# Fitting an antibody Fv to a GyrI-like domain

The site on this GyrI-like domain-containing protein from Enterococcus cecorum poses a mixed chemical problem. Its strands present leucines and isoleucines among polar and charged side chains, and the adjoining loops carry both acids and arginines. A binder has to cover the nonpolar surface while leaving the nearby charges either solvated or suitably paired.

Target sequence: MIRLSSITAKLLTIDEGEVVQMLHVGPYDEEVHSLKVMEALLEDSGYENDFSASRDHHEIYLSDPRRCAPEKLKTILRHPVRPKG

Starting Fv: VH: QVQLVQSGAEVKKPGASVKVSCRASGYTFTNYDISWVRQAPGQGLEWMGWIMPIFDTPDYSQKLQGRVTMTTDTSTNTVYMELRTLQSDDTAVYYCARFPSFGYTPSGYDGMDVWGQGTTVTVSS VL: DVVMTQSPLSLPVTLGQPASISCRSSQSVDPSSPYTSLNWFQQGPGQSPRRLIYKISNRASGVPDRFSGSGSGTDFTLKISRVEAEDVGVYYCMQQYFDISTFGGGTKVEIK

The two are predicted to dock like this:
Amino acid sequence: MIRLSSITAKLLTIDEGEVVQMLHVGPYDEEVHSLKVMEALLEDSGYENDFSASRDHHEIYLSDPRRCAPEKLKTILRHPVRPKG
Amino acid sequence: QVQLVQSGAEVKKPGASVKVSCRASGYTFTNYDISWVRQAPGQGLEWMGWIMPIFDTPDYSQKLQGRVTMTTDTSTNTVYMELRTLQSDDTAVYYCARFPSFGYTPSGYDGMDVWGQGTTVTVSS
Amino acid sequence: DVVMTQSPLSLPVTLGQPASISCRSSQSVDPSSPYTSLNWFQQGPGQSPRRLIYKISNRASGVPDRFSGSGSGTDFTLKISRVEAEDVGVYYCMQQYFDISTFGGGTKVEIK
């Protein structure tokens, strides 16, 4: 099986519910580029953001920024989603 | 039943490569990440790195960076670890072990809950 | 770099008596942080490791209540309240710190 690039946004159901998420590799201030990829996926998917007081933007840090060069940092970006009504 | 089943023992010469497989069953493959840990004869456990099947993204220990490659095949629920440029001090039992994926659960770090049976790799001239 | 130091390296014990194994980390473990954890593993002779304790003090499923973990900061302890013959083997602490796992050097428990 030939796999596409590992840097793609994914729409899936996880423990907290339906989300769009992406692995961001690089400096935190470049996350806007990954966020744009996530938003583009939603535009074509029939899903929309579902932010609320209990479901919000999440970042899961896989790298210690004090020990890891910025270009090698790995961060999971995750947004709650719902089907468009 | 949750299982990690590894490929069989390998005998290699210095300079060769070895590729060990770890096939998962009994759970949703992409809900867990896979670490590789090796143990030289009479020695302790040495972490080699890990891979997130959900993103097909590995990260390697600094010691092995450049010599190791980890990949996944989601069609067979299998993780592979390839170690290149083998030397005699790479002789070890190689284990795969799973832990909950950060890409699936917000729960964080619960350690390696299920281990494979180990694959003995012997490097000798 | 995280460094994990276990003591003793070898621990001969009498059946039915308690055993205690120490683990020290160069990196503090904050139990309220999702980015760090301290775990204990047991490896019997000729066997794969198995998880005993996760997040400092939680027993893994199927682990007898004679095993307990404790500690804070950089100093951690695994205790076996009454050693049984099946407890022989090597015990490892391990710190997960972000995406890096670091094992201690191991403590070999033997019946004397």

All structures here are computed, and each verdict of stronger, weaker or unchanged binding comes from calculation rather than measurement. Numbering is sequential along each chain and follows no antibody scheme. Binder residues are marked VH or VL.

In the starting model, CDR-H2 lies over target L12, Q21 to L23, L62 and I76, with VH D59 forming a salt bridge to target K74. CDR-H3 reaches target I14, D15, Q21, I60, L62 and R78, while VL follows the target from Y61 to R67. Each variant is compared with the parent sequence, meaning the best design up to that point.

## 1. VH W50Y

VH W50Y scores above the starting design and is carried forward. The CDR-H2 tryptophan rests against target L62, whereas the smaller tyrosine only grazes target L62 and K74. That lysine changes partners, losing a hydrogen bond to the VH P58 backbone and gaining a salt bridge with VL D99. The benefit may come from this rearrangement more than from the tyrosine's own contacts.

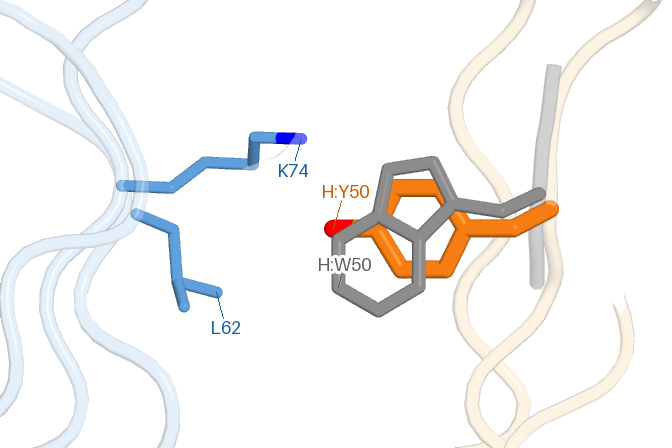
VH W50Y beside target L62 and K74, with the old side chain gray, the new one orange and target residues blue. In every panel, a dashed line is a polar contact in that particular model; the text follows the consensus of the predictions, so the two can differ.

## 2. VL D99F

VL D99F is predicted to impair binding severely. The CDR-L3 aspartate lies against target L62, shares a main-chain hydrogen bond with it and pairs with target K74. Phenylalanine keeps only a glancing contact with the leucine, and several VH contacts shift. A larger nonpolar group apparently cannot repay the lost polar interactions.

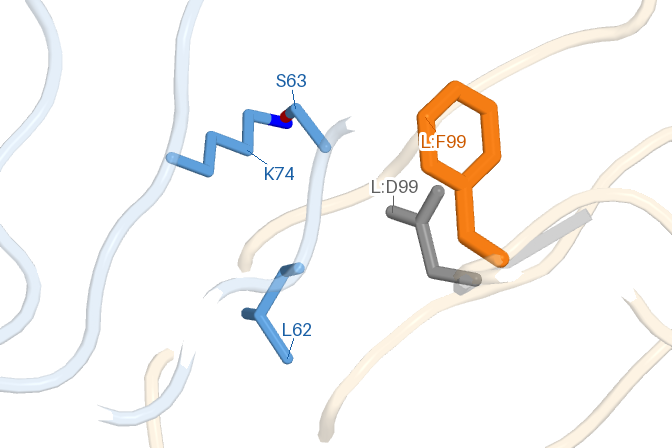
VL D99F with target L62, S63 and K74.

## 3. VH G103E

With VH G103E, the variant scores below the parent sequence. This CDR-H3 glycine hydrogen-bonds through its backbone to target Q21 and R78. Glutamate exchanges those bonds for a salt bridge to the same arginine. The charges are complementary, but the close backbone approach that glycine allows seems to be worth more.

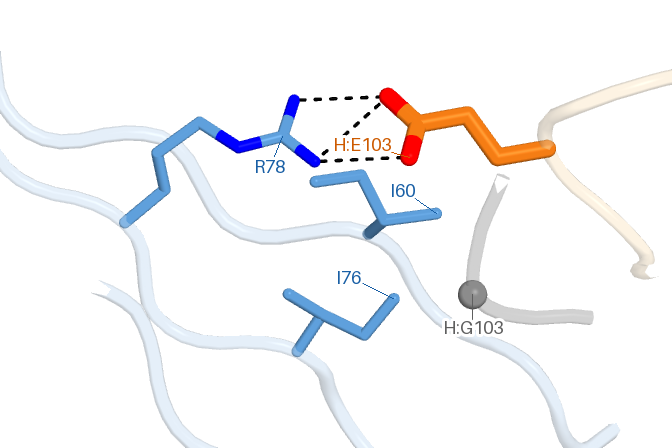
VH G103E near target I60, I76 and R78, with the old binder superimposed on the new pose.

## 4. VH F55N

VH F55N scores far below the parent sequence. The CDR-H2 phenylalanine spreads across target K10, Q21, M22, L23 and I76. With asparagine the complex cannot be placed reliably, so there are no new contacts to interpret. A small amide probably cannot replace so broad a packing surface.

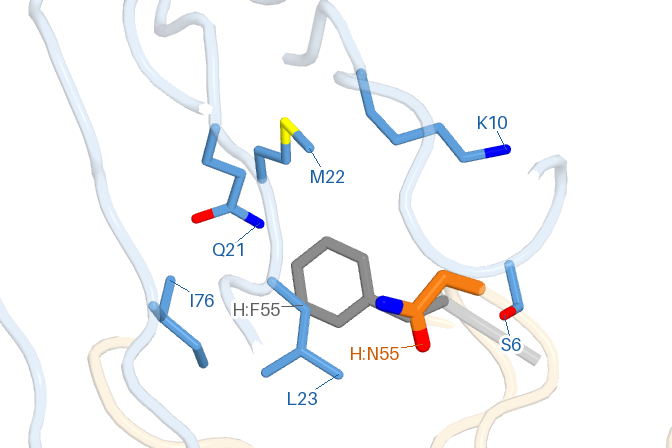
VH F55N overlaid on the earlier design's pose, near target K10, Q21, M22, L23 and I76.

## 5. VH G103W

The substitution VH G103W is predicted to impair binding. Tryptophan keeps the backbone hydrogen bond to target R78 and adds packing against target L12, Q21 and I76, but loses the bond to that glutamine. Meanwhile VH I54 leaves target L12, and VH Y104 no longer packs against target I14 and D15. The indole appears to gain its contacts by displacing its neighbours, and glycine stays.

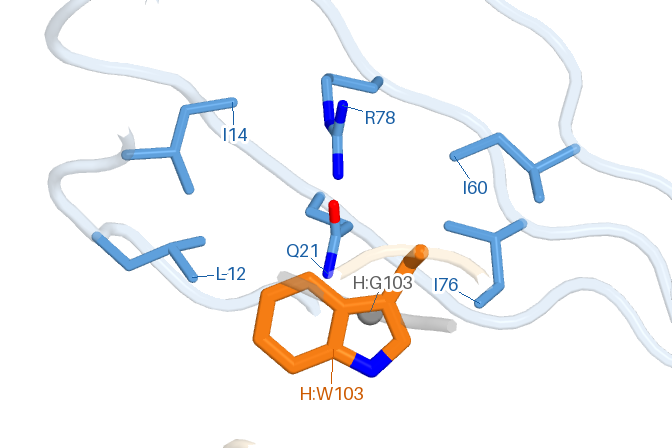
VH G103W among target L12, I14, Q21, I76 and R78.

## 6. VH T57H

VH T57H scores about level with the parent sequence and is not adopted. Histidine leans on target L23 as threonine does, and nearby VH D59 adds packing against target K74. This part of CDR-H2 seems to have room for a ring but little use for one.

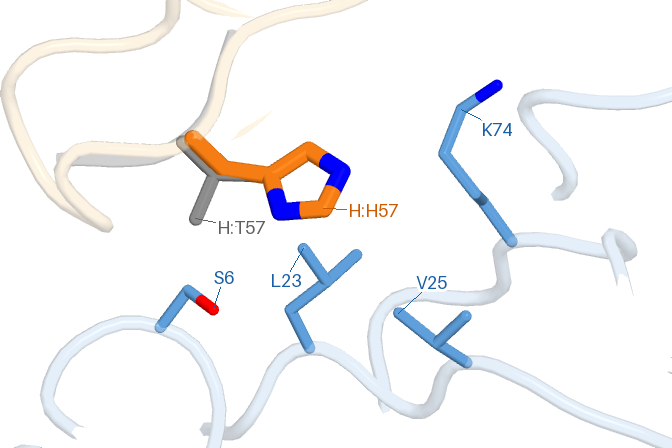
VH T57H with target S6, L23, V25 and K74.

## 7. VH T57A

Predicted binding is essentially unchanged by VH T57A. Alanine gives up the threonine's packing against target L23 and merely brushes that leucine and target I7. Since larger and smaller side chains both serve, this contact probably contributes little. The parent sequence keeps threonine.

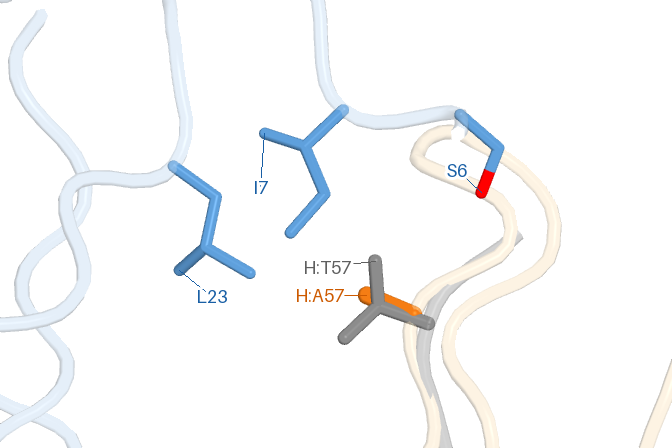
VH T57A with target S6, I7 and L23.

## 8. VH F55Y

VH F55Y scores on a par with the parent sequence, so phenylalanine remains. Tyrosine still covers target K10, M22 and L23, replaces packing against target Q21 with a hydrogen bond and loses the contact with target I76. Set beside the asparagine result, this suggests that the ring matters and that a polar tip is acceptable.

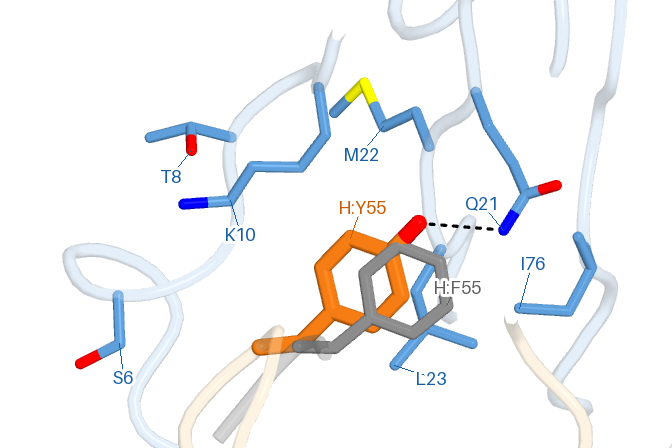
VH F55Y against target K10, Q21, M22, L23 and I76.

## 9. VH Y104R

VH Y104R scores below the parent sequence. The CDR-H3 tyrosine packs against target I14 and D15 and hydrogen-bonds to the latter. Arginine retains only the isoleucine contact and forms no salt bridge with the aspartate. A flexible cation seems to fit this surface less well than a flat ring, despite the acid nearby.

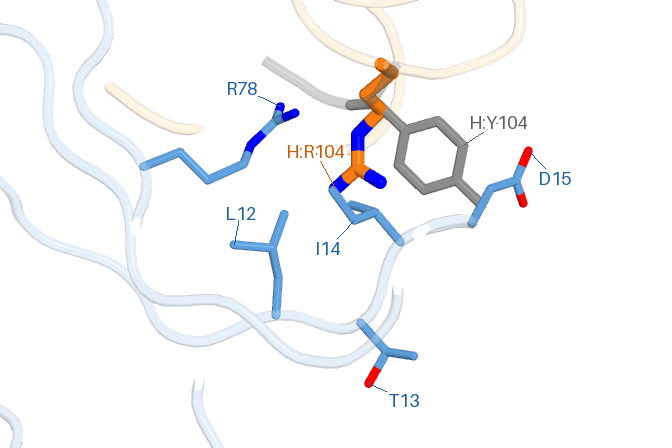
VH Y104R near target I14, D15 and R78.

## 10. VH F102K

VH F102K is predicted to improve binding and joins VH W50Y in the parent sequence. Where phenylalanine packs only against target L62, lysine lies along target I60 and L62 and makes a backbone hydrogen bond to target R78. Elsewhere, VH Y50 gains a hydrogen bond to target K74 and VH Y104 a main-chain one to target D15, although VH M52 leaves target L23. The lysine makes no salt bridge, so its advantage may be a slender aliphatic stem that lets CDR-H3 settle.

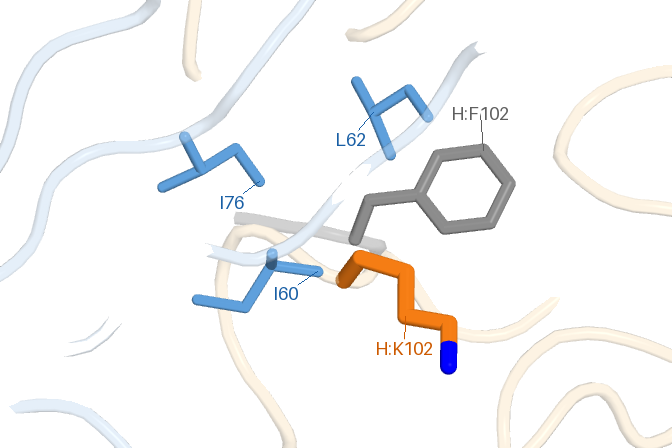
VH F102K with target I60, L62 and I76.

## 11. VH Y109R

The VH Y109R variant scores far below the parent sequence. This CDR-H3 tyrosine only skims target L62, and arginine finds no consistent target partner. The other losses lie elsewhere: target K74 loses its bonds to VH Y50 and VL D99, and target R67 its hydrogen bond to VL Q27. The tyrosine may brace the binding loops from within, a role poorly suited to a charged side chain.

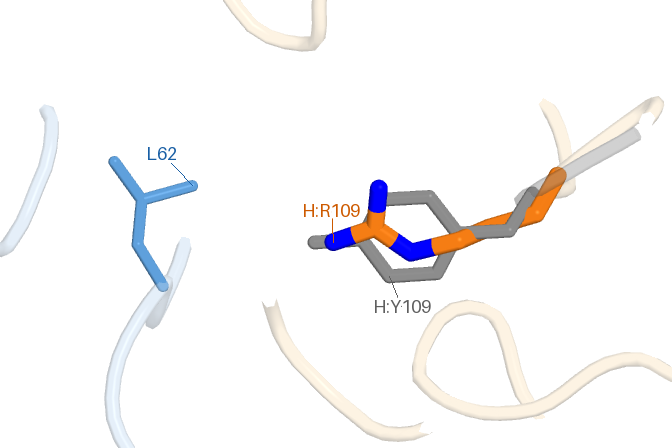
VH Y109R beside target L62.

## 12. VL Y35V

VL Y35V leaves predicted binding about where it is and is not carried forward. The CDR-L1 tyrosine packs against target Y61, which valine scarcely reaches. VL Q27 also loses its hydrogen bond to target R67, and VL Y97 its hold on target D64. These contacts appear dispensable in this setting.

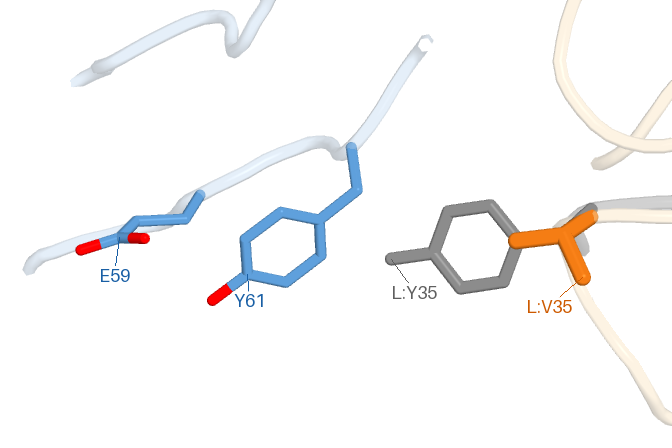
VL Y35V with target E59 and Y61.

## 13. VH P106D

VH P106D scores above the parent sequence and is retained alongside VH W50Y+F102K. The CDR-H3 proline rests on target D15, while aspartate instead forms a salt bridge with target R78. It also comes close to the like charge of target E16, but the attraction presumably outweighs the repulsion. Unlike VH G103E, this substitution pairs an acid with the arginine while leaving the glycine in place.

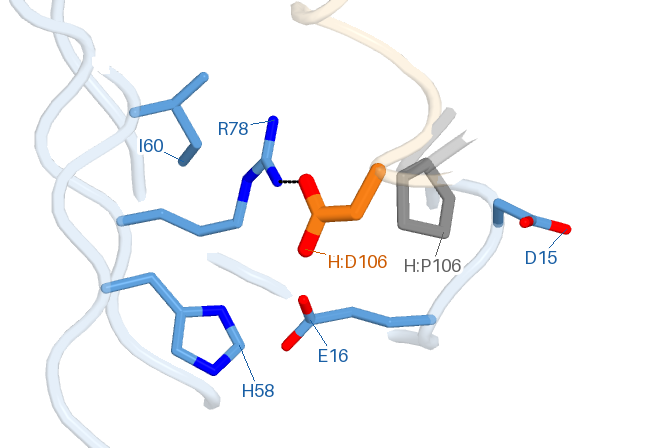
VH P106D near target D15, E16, H58 and R78.

## 14. VH Y104K

VH Y104K is predicted to impair binding. Lysine keeps the contact with target I14 and hydrogen-bonds to the backbone of target T13, but gives up the tyrosine's packing and main-chain bond with target D15. Packing of VH T105 against that aspartate and of VH I54 against target L12 also disappears. As with arginine, disengaging from target D15 is a plausible cause.

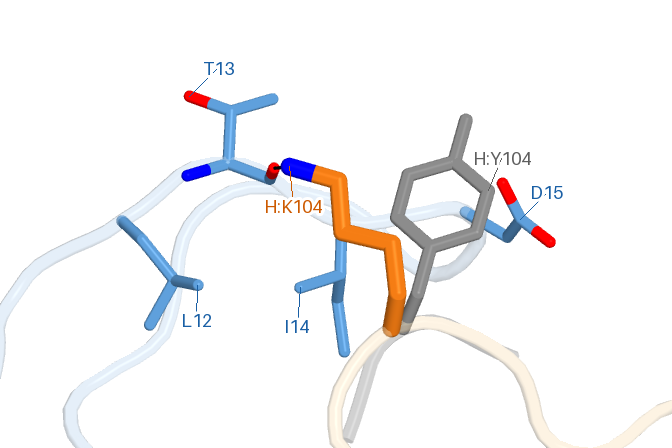
VH Y104K along target L12, T13, I14 and D15.

## 15. VL F98Q

With VL F98Q, the design scores below the parent sequence. The CDR-L3 phenylalanine lies along target Y61, L62, S63 and D64. Glutamine hydrogen-bonds to the backbone of target Y61, S63 and D64 but packs only against the last. Such bonds must compete with water, and they probably return less than burying the ring does.

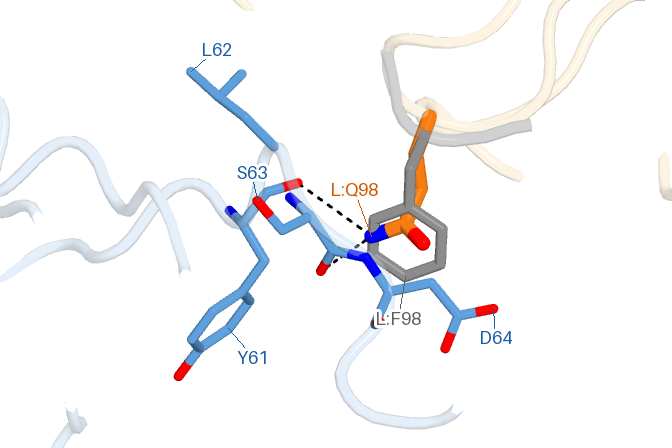
VL F98Q along target Y61, L62, S63 and D64.

## 16. VH K102Y

VH K102Y is predicted to impair binding sharply. Tyrosine preserves the packing against target I60 and L62 and the backbone bond to target R78, and VH D106 even gains a hydrogen bond to target H58. The contacts do not explain the drop, though it agrees with the earlier preference for lysine over phenylalanine.

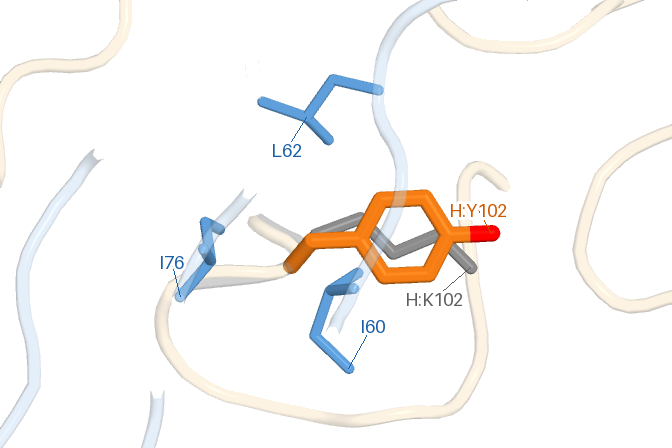
VH K102Y with target I60, L62 and I76.

## 17. VH Y104F

VH Y104F scores much the same as the parent sequence, which keeps tyrosine. Phenylalanine reproduces both the packing against target I14 and D15 and the main-chain bond to that aspartate. The hydroxyl therefore looks unnecessary, and the ring is probably what arginine and lysine lack.

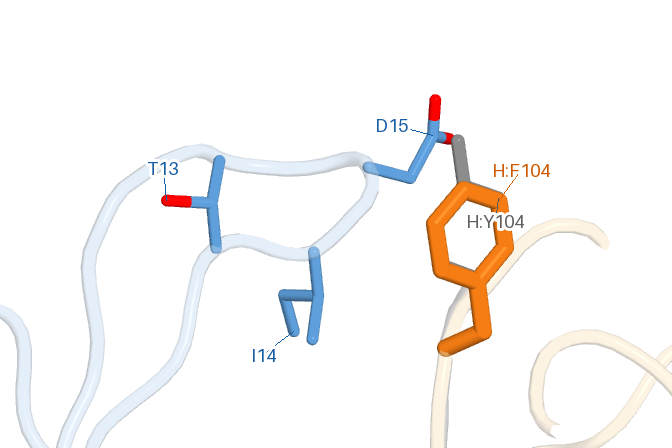
VH Y104F beside target T13, I14 and D15.

## 18. VL Y35D

VL Y35D makes little difference to predicted binding and is not adopted. Aspartate hardly reaches target Y61, the tyrosine's packing partner, while VH D106 gains packing and a hydrogen bond with target H58. As with valine, removing this ring carries no evident net cost.

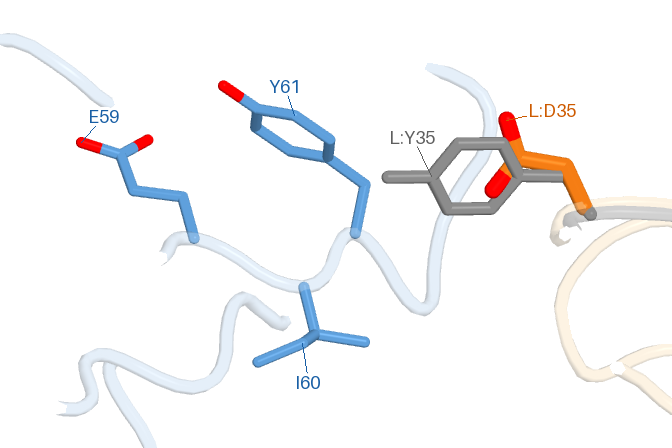
VL Y35D with target E59, I60 and Y61.

## The resulting design and what the target wants

The best design is VH W50Y+F102K+P106D, with VL unchanged. It scores far above the starting Fv, and its interface is predicted with confidence.

Final Fv: VH: QVQLVQSGAEVKKPGASVKVSCRASGYTFTNYDISWVRQAPGQGLEWMGYIMPIFDTPDYSQKLQGRVTMTTDTSTNTVYMELRTLQSDDTAVYYCARFPSKGYTDSGYDGMDVWGQGTTVTVSS VL: DVVMTQSPLSLPVTLGQPASISCRSSQSVDPSSPYTSLNWFQQGPGQSPRRLIYKISNRASGVPDRFSGSGSGTDFTLKISRVEAEDVGVYYCMQQYFDISTFGGGTKVEIK

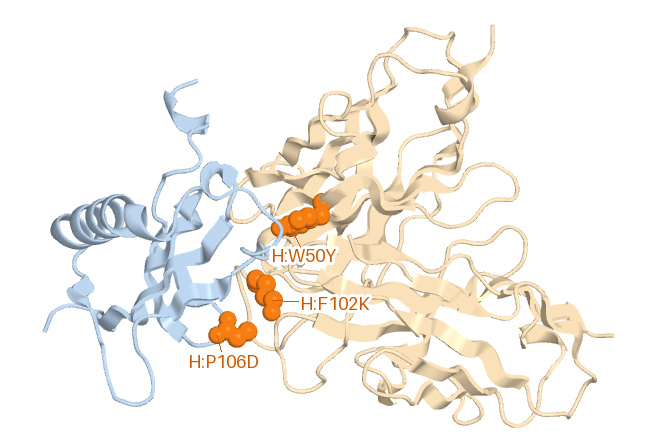
The whole final complex, with the target pale blue, the binder pale orange and the side chains of VH W50Y+F102K+P106D as orange spheres.

The predictions favor an interface carried by aromatic rings at VH 55, over target Q21 to L23; at VH 104, against target I14 and D15; and at VL 98, along target Y61 to D64. Either phenylalanine or tyrosine serves at those VH positions. Around the rings, they favor acids that reach the target's basic residues: VL D99 for target K74, which VH D59 also engages, and VH D106 for target R78.

They also favor residues that seem to help the loops sit properly: tyrosine over tryptophan at VH 50, lysine over an aromatic at VH 102, glycine at VH 103 and tyrosine at VH 109, despite its slight contact with the target. VH 57 and VL 35 tolerate the substitutions tried and look the freest to vary.

On these predictions, the changes to avoid are trading the key rings for amides or cations, putting a bulky hydrophobe in place of VL D99, and adding a large side chain at VH 103, even when it brings new contacts of its own.